The target is a cupin 2 conserved barrel domain-containing protein from Pseudomonadota. Its binding site spans barrel strands, surrounding loops and a helical stretch, mixing hydrophobic patches with many arginines.

Target sequence: MSKAIRRVVSGHNAEGKSAFILDGPAPHTYTRGPGSAVVTELWETRSTPADNRGDEDPTNHPYRLPPPRGGSVFRVIEYPPDSQRLAALERERSAHDDGSGRGAALDRGNPRHPGFHKTSSLDYVIVLSGEIYALMEEGEVLLRTGDVLVQRGTNHAWSNRAEEPAYLAFVLIDAQPL

The starting design is a 65-residue, three-helix minibinder: MVDWDNVEDPDEAYQELLDEAYDKFGDDTKEQLNYLFDIYDEYGGNPEVVDILQRAYSEFMYGRI

Here is the predicted structure of the unmutated complex.
Amino acid sequence: MSKAIRRVVSGHNAEGKSAFILDGPAPHTYTRGPGSAVVTELWETRSTPADNRGDEDPTNHPYRLPPPRGGSVFRVIEYPPDSQRLAALERERSAHDDGSGRGAALDRGNPRHPGFHKTSSLDYVIVLSGEIYALMEEGEVLLRTGDVLVQRGTNHAWSNRAEEPAYLAFVLIDAQPL
Amino acid sequence: MVDWDNVEDPDEAYQELLDEAYDKFGDDTKEQLNYLFDIYDEYGGNPEVVDILQRAYSEFMYGRI
């Protein structure tokens, strides 16, 4: 069962006093369909140091996985059980197969999990609820609610081997490529 | 735009490729993949380029963190 993520944002009112400028369900949720992960965007920064001026919601743009150059992105991802998610990943692969063979040539695959990918960002990860395996090329660990991971631009996959969704908070920080 | 005839830093080329695809196509996986396929059609004989494209393919297909 998906859960809406309440997002509360602080700022300043017209008198310049500290106040809450947004409070409600985060408006930008992305999924590829039933059984796929659900991404809820919460905030982003486009510079370091971050620019706290203005009242605009920086998440008002189409989804991008990587953070802005020089910035960061804050999101929650719901990972359904692999029993659902792996079927959804295969449907996506099949749906994008145009019969040319180019997809097969570019899909390197990984026998341990189809979801392996390498990001360039530095990721701070917190398990909000449920549990999930974090897979590296060498080894894997089970992360339970409250556990944390620092992912330093490494090839990885996520595997939810439980029967309930896992909810993970992510801060992706733009990092120098390895 | 990446100069695919002269890739000097593969990780920087990868990041630029991702930026270009997201800027042009947002989260439209079909268009993102077609972009990779167009590069592959011209440069697929170069293993270094293919490696970069394979990494991007995994990002677009599987990269929900």

All structures and binding outcomes here are computational estimates, and none has been measured. Each mutant carries replacements in the binder and is compared with the baseline, the best design so far.

Q: Does Y57H/F60M undermine the baseline's predicted binding?

A: Yes, it does. In the binder's third helix, His57 still meets target Leu106 and Asp107 but no longer Gly103, while Met60 preserves the backbone hydrogen bond to target Arg32. Giving up two large aromatic rings may cost packing, despite new hydrogen bonds from the first helix.

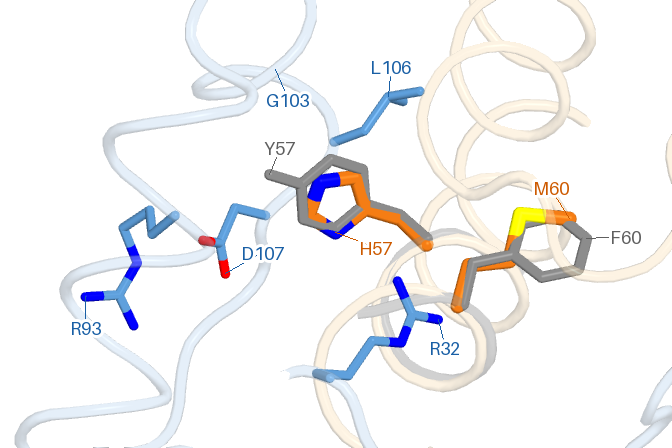
Y57H/F60M with target Arg32, Gly103, Leu106 and Asp107; old side chains are gray, new ones orange and target residues blue. Here and below, any dashes link polar atoms that lie close in one sampled model; some don't hold up in repeat predictions, and the text doesn't count them.

Q: Where is V50F/E59A/Y62I predicted to land relative to the baseline?

A: On par, so the baseline stays. The binder shifts, and its Phe50 covers target Ala105 and Leu106, which valine hardly reached. Ala59 moves from target Leu65 to Pro66. Ile62 gives up tyrosine's hydrogen bonds to target Arg93 and Asp107 for packing around Tyr30 and Tyr63. Gains and losses seem to cancel.

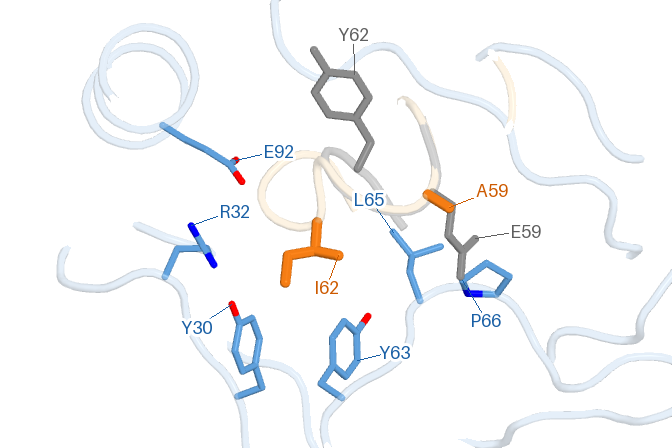
Y62I and E59A, with the old binder overlaid on the new pose, beside target Tyr30, Tyr63, Leu65 and Pro66.

Q: In the model, does Y40D/G63E/R64V tighten or loosen the complex?

A: It loosens it greatly. The second helix's Tyr40 lay against target Arg102, Ala105 and Leu106, whereas the short, charged aspartate finds no lasting partner. In the binder's tail, Glu63 adds hydrogen bonds to target Ser36 and Ala37, and Val64 touches target His117. Losing the ring is a plausible cause, though it is not tested alone.

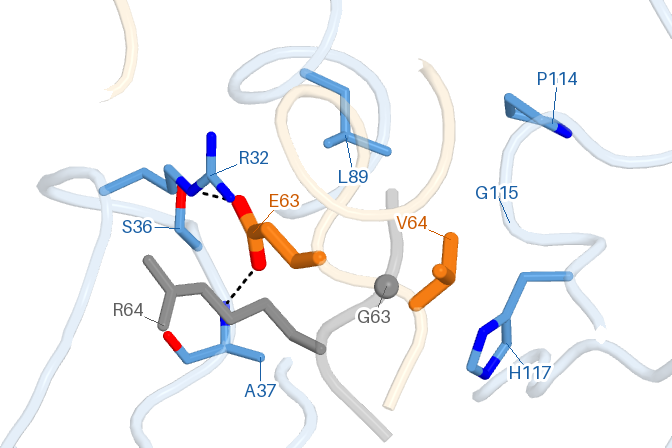
R64V and G63E with target Arg32, Ser36, Ala37 and His117.

Q: How does D23S/F37M/E59M stack up against the baseline on predicted binding?

A: Behind it. Binder Ser23 loses aspartate's salt bridge to target Arg64. Met37 keeps target Arg102 and Leu106 but misses Gly103, which a flat ring may cover better. Binder Met59 adds contact with target Thr119, apparently too little to compensate.

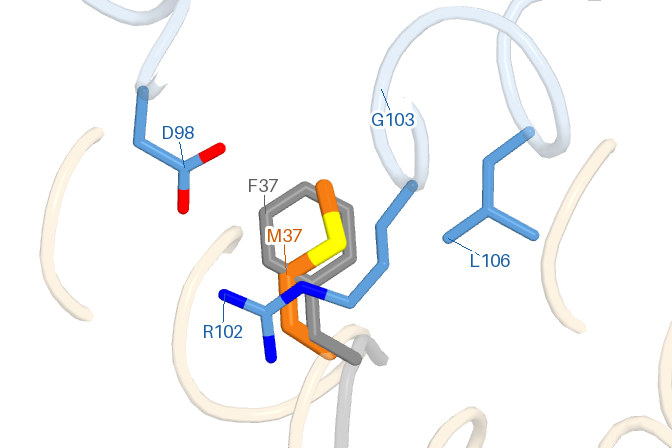
F37M with target Arg102, Gly103 and Leu106.

Q: Does G26W/Y40Q/R55W undermine the baseline's modelled interface?

A: Yes, severely, and no reliable bound arrangement emerges. The mutant removes binder Tyr40's ring and Arg55's hydrogen bond to target Ser120. It also puts tryptophan in the loop after the first helix, where glycine may be needed for the turn. Any of these could be responsible.

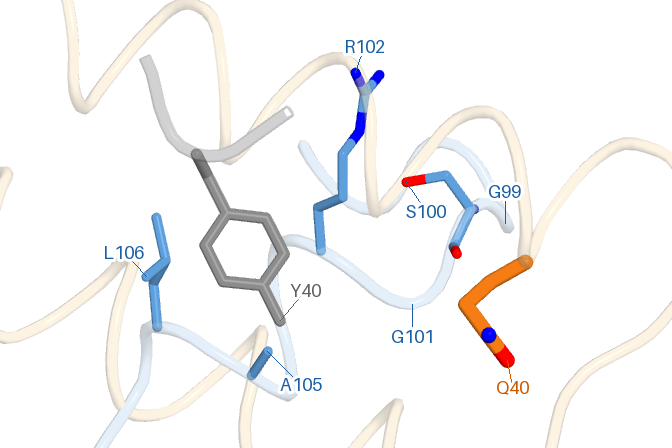
Y40Q, overlaid on the baseline's pose, with target Arg102, Ala105 and Leu106.

Q: Where does the model place F37V/Y57F/M61H relative to the baseline?

A: Far below it. Binder Val37 reaches only target Arg102, Phe57 loses target Gly103, and His61 keeps target Arg93 but loses Glu92. The binder shifts and forms new salt bridges, but thinner packing along the target's helical stretch probably outweighs them.

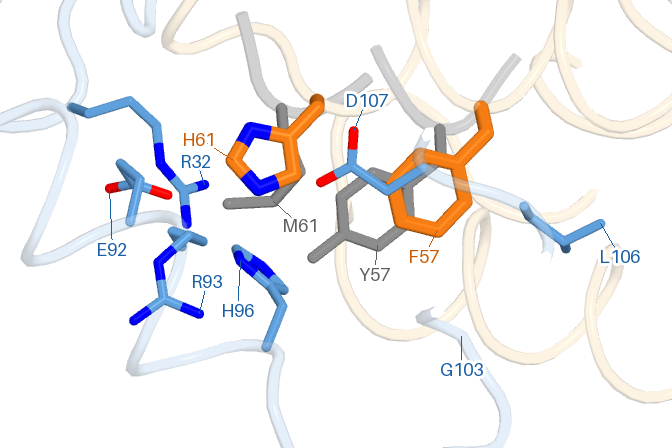
M61H and Y57F with target Glu92, Arg93, Gly103 and Leu106.

Q: Is G26S/D51E/F60Y predicted to tighten or loosen the complex?

A: It loosens it sharply, leaving the binder's placement uncertain. Binder Asp51 paired with target Arg108, and Phe60's backbone bonded to target Arg32. Both replacements are conservative, which casts suspicion on losing the binder's loop glycine, but there are no trustworthy new contacts to settle this.

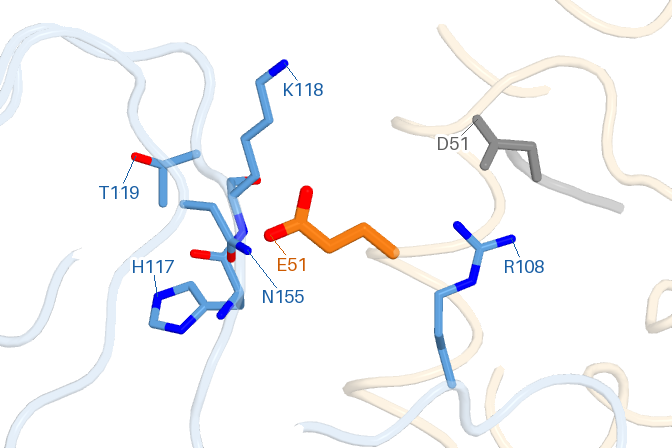
D51E, overlaid on the baseline's pose, with target Arg108, His117 and Lys118.

Q: How does L33W/V50E/R64E compare with the baseline on expected binding?

A: It falls behind. Binder Glu64 turns a like-charge encounter with target Arg32 into a salt bridge, and Trp33 rests on target His96 as leucine did. However, Glu50 has no stable partner, and binder Thr29 and Arg55 lose contacts with target His96 and Ser120, respectively. An attractive charge pair does not guarantee an overall gain.

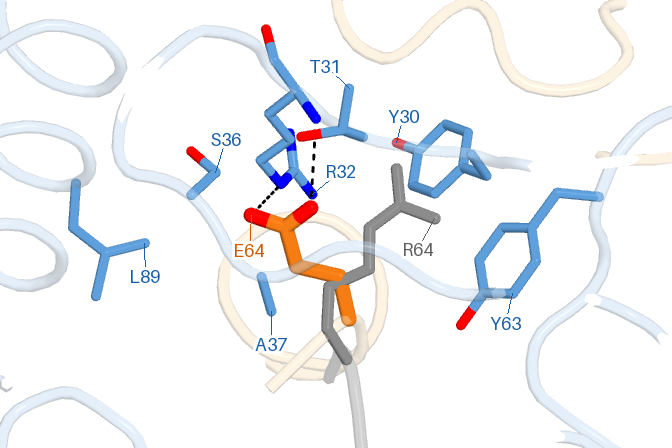
R64E with target Tyr30, Arg32 and Tyr63.

Q: Does Q15R/F37Y/I65S undermine what the baseline does well in the model?

A: No, it builds on it and becomes the baseline. In the first helix, Arg15 keeps glutamine's packing on target Arg69 and, despite their like charges, reaches a salt bridge with target Asp174. Tyr37 retains all of phenylalanine's partners. The terminal Ser65 leaves target Leu65, Tyr79 and Phe170 for Leu89 and a backbone hydrogen bond to Arg85. The salt bridge may help, but the three replacements share the credit.

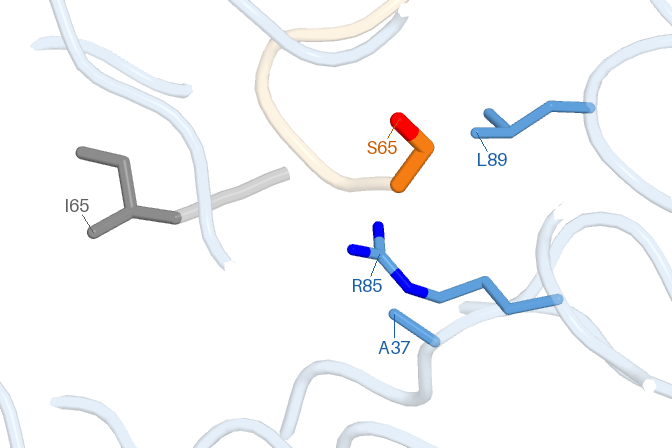
I65S, with the old binder overlaid on the new pose, beside target Ala37, Arg85 and Leu89.

Q: Where is R15E/G26L/R55G expected to land relative to the baseline?

A: Far below it, with no dependable pose. Binder Glu15 reverses the charge that paired with target Asp174, and Gly55 removes the side chain touching target Lys118 and Ser120. The binder itself may also suffer, since glycine weakens helices and leucine may strain the turn at position 26.

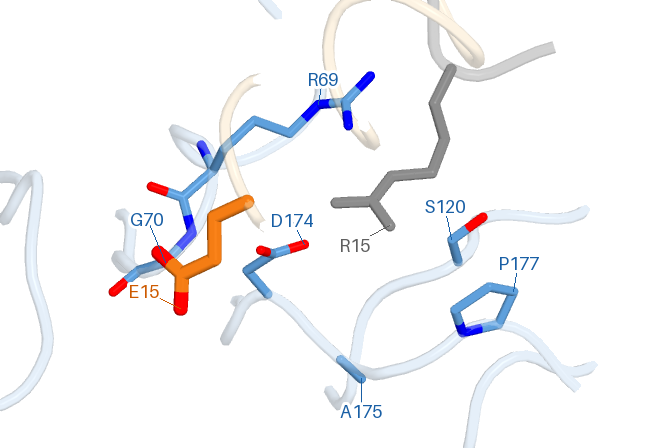
R15E, overlaid on the baseline's pose, with target Arg69, Asp174 and Pro177.

Q: Does R15A/Y37L tighten or loosen the computed complex?

A: It loosens it. Binder Ala15 loses the salt bridge to target Asp174 and only grazes Arg69. Leu37 holds target Arg102 but not Gly103 or Leu106. Both side chains appear too short to do their predecessors' jobs.

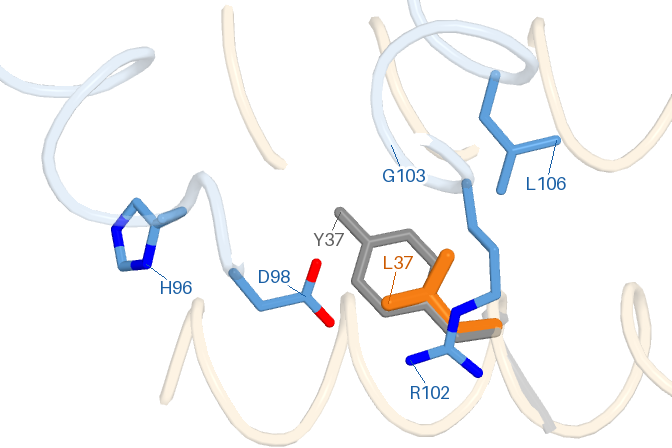
Y37L with target Arg102, Gly103 and Leu106.

Q: How does D51H/Y57I stack up against the baseline in the model?

A: Far behind, and no convincing complex forms. Binder His51 lacks the negative charge that paired with target Arg108, and Ile57 removes the ring lying on target Leu106 and Asp107. Disturbing these neighboring anchors together may explain the drop.

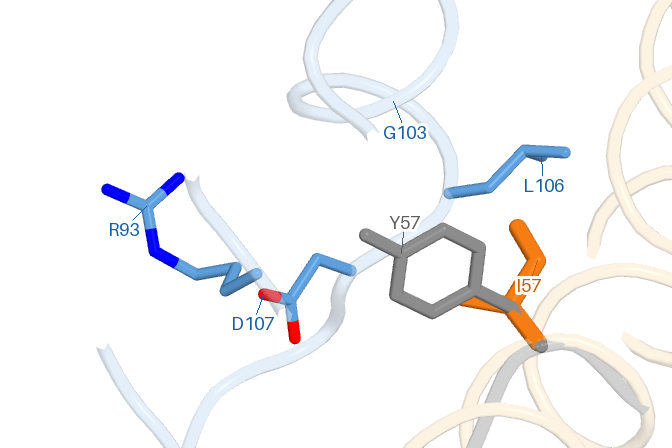
Y57I, overlaid on the baseline's pose, with target Gly103, Leu106 and Asp107.

Q: Does R55D/E59Q undermine the baseline's expected binding?

A: No, it improves on it, and both replacements carry forward. Binder Arg55 sat close to the similarly charged target Lys118. Asp55 gives up the hydrogen bond to target Ser120 but forms salt bridges with both Lys118 and Arg108. Gln59 packs on target Leu65 as glutamate did. Turning repulsion into attraction is the likeliest explanation, although it is not isolated.

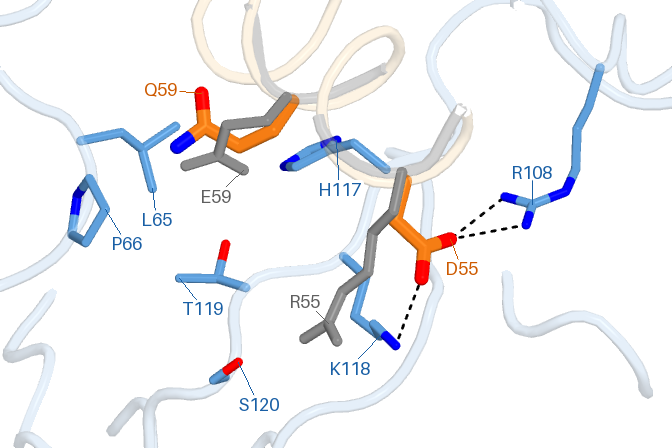
E59Q and R55D with target Leu65, Arg108, Lys118 and Ser120.

Q: Where does E12L/D19E/M61A land relative to the baseline on predicted binding?

A: Below it. Binder Leu12 trades a salt bridge with target Arg69 for packing on Pro177. Glu19 keeps target Arg69 but loses Arg64, and Ala61 abandons methionine's packing on target Glu92, Arg93 and His96. Both charge pairing and surface coverage probably suffer.

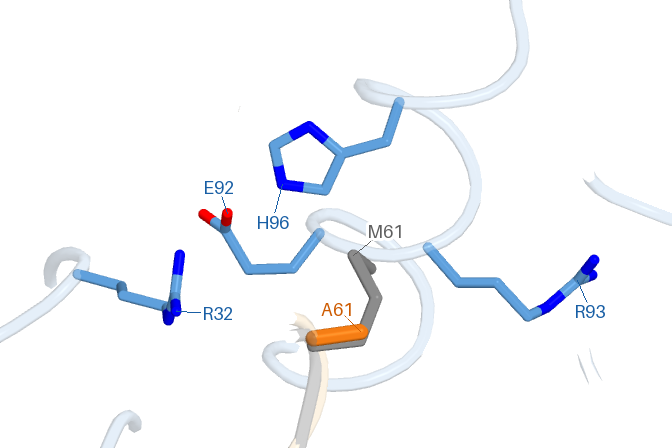
M61A with target Arg32, Glu92, Arg93 and His96.

Q: In the model, does L18I/K24R/R64V tighten or loosen the complex?

A: It tightens it, making this mutant the baseline. Binder Ile18 settles on target Pro66, which leucine only brushed, while position 24 stays out of contact. Val64 removes the positive charge near target Arg32, packs on Ala37 and Ile77, and bonds through its backbone to Tyr79. Binder Ser65 moves to hydrogen-bond with target Arg75, His117, His156 and Trp158. The tail seems better seated in the barrel. R64V also appeared in a much poorer mutant, so its value may depend on the accompanying residues.

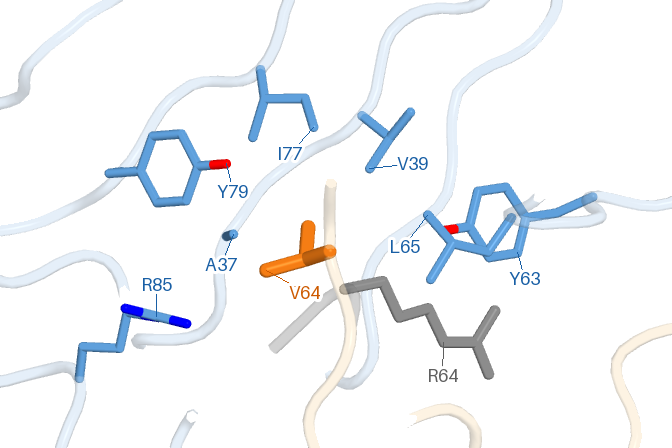
R64V with target Ala37, Tyr63, Ile77 and Tyr79.

Q: How does Q59T/Y62L/S65L stack up against the baseline on computed binding?

A: Behind it. Binder Thr59 loses glutamine's hydrogen bond to the backbone of target Lys118, and Leu62 loses tyrosine's bond to target Asp107. Binder Leu65 leaves serine's polar network to pack on target Arg32, Leu89 and Glu92. The new packing apparently cannot repay the lost bonds.

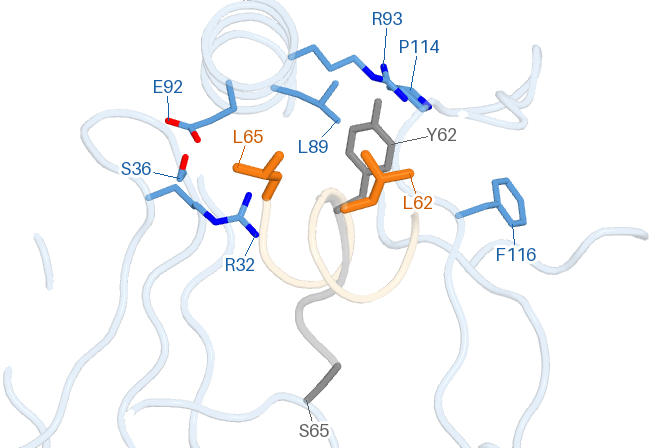
S65L and Y62L, with the old binder overlaid on the new pose, beside target Arg32, Leu89, Glu92 and Pro114.

The best design overall combines Q15R/F37Y/I65S, R55D/E59Q and L18I/K24R/R64V, and is predicted to bind far better than the start, with a confidently modelled interface.

Final sequence: MVDWDNVEDPDEAYRELIDEAYDRFGDDTKEQLNYLYDIYDEYGGNPEVVDILQDAYSQFMYGVS

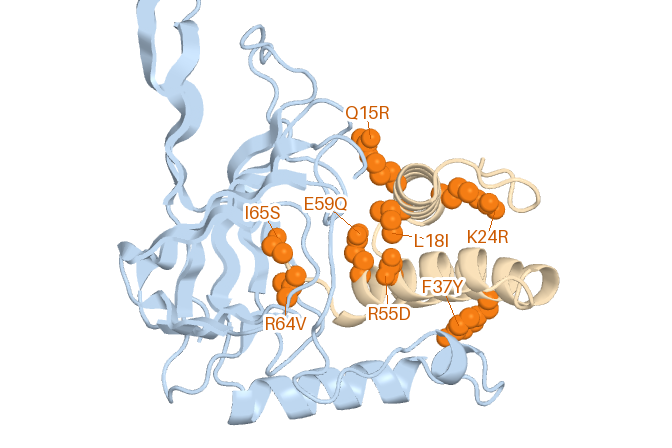
The final complex, with the target pale blue, the binder pale orange and side chains that differ from the start as orange spheres.

Because replacements always come in groups, the preferences at single positions are inferences. The predictions favor aromatic rings at binder positions 37, 40 and 57, covering the target from Arg102 to Asp107, and a long hydrophobic side chain such as methionine at 61. They favor acids at binder positions 12 and 19 for target Arg69 and Arg64, and at 51 and 55 near target Arg108 and Lys118, with arginine at 15 reaching target Asp174. Binder Gln59 and Tyr62 supply hydrogen bonds, and a tail ending in Val64 and Ser65 suits the barrel's mix of hydrophobic and polar groups.

The predictions argue against shrinking the aromatic anchors or placing positive charges beside target Lys118 and Arg32. Binder Gly26 is also best left alone, since every mutant that replaces it lacks a reliable modelled pose.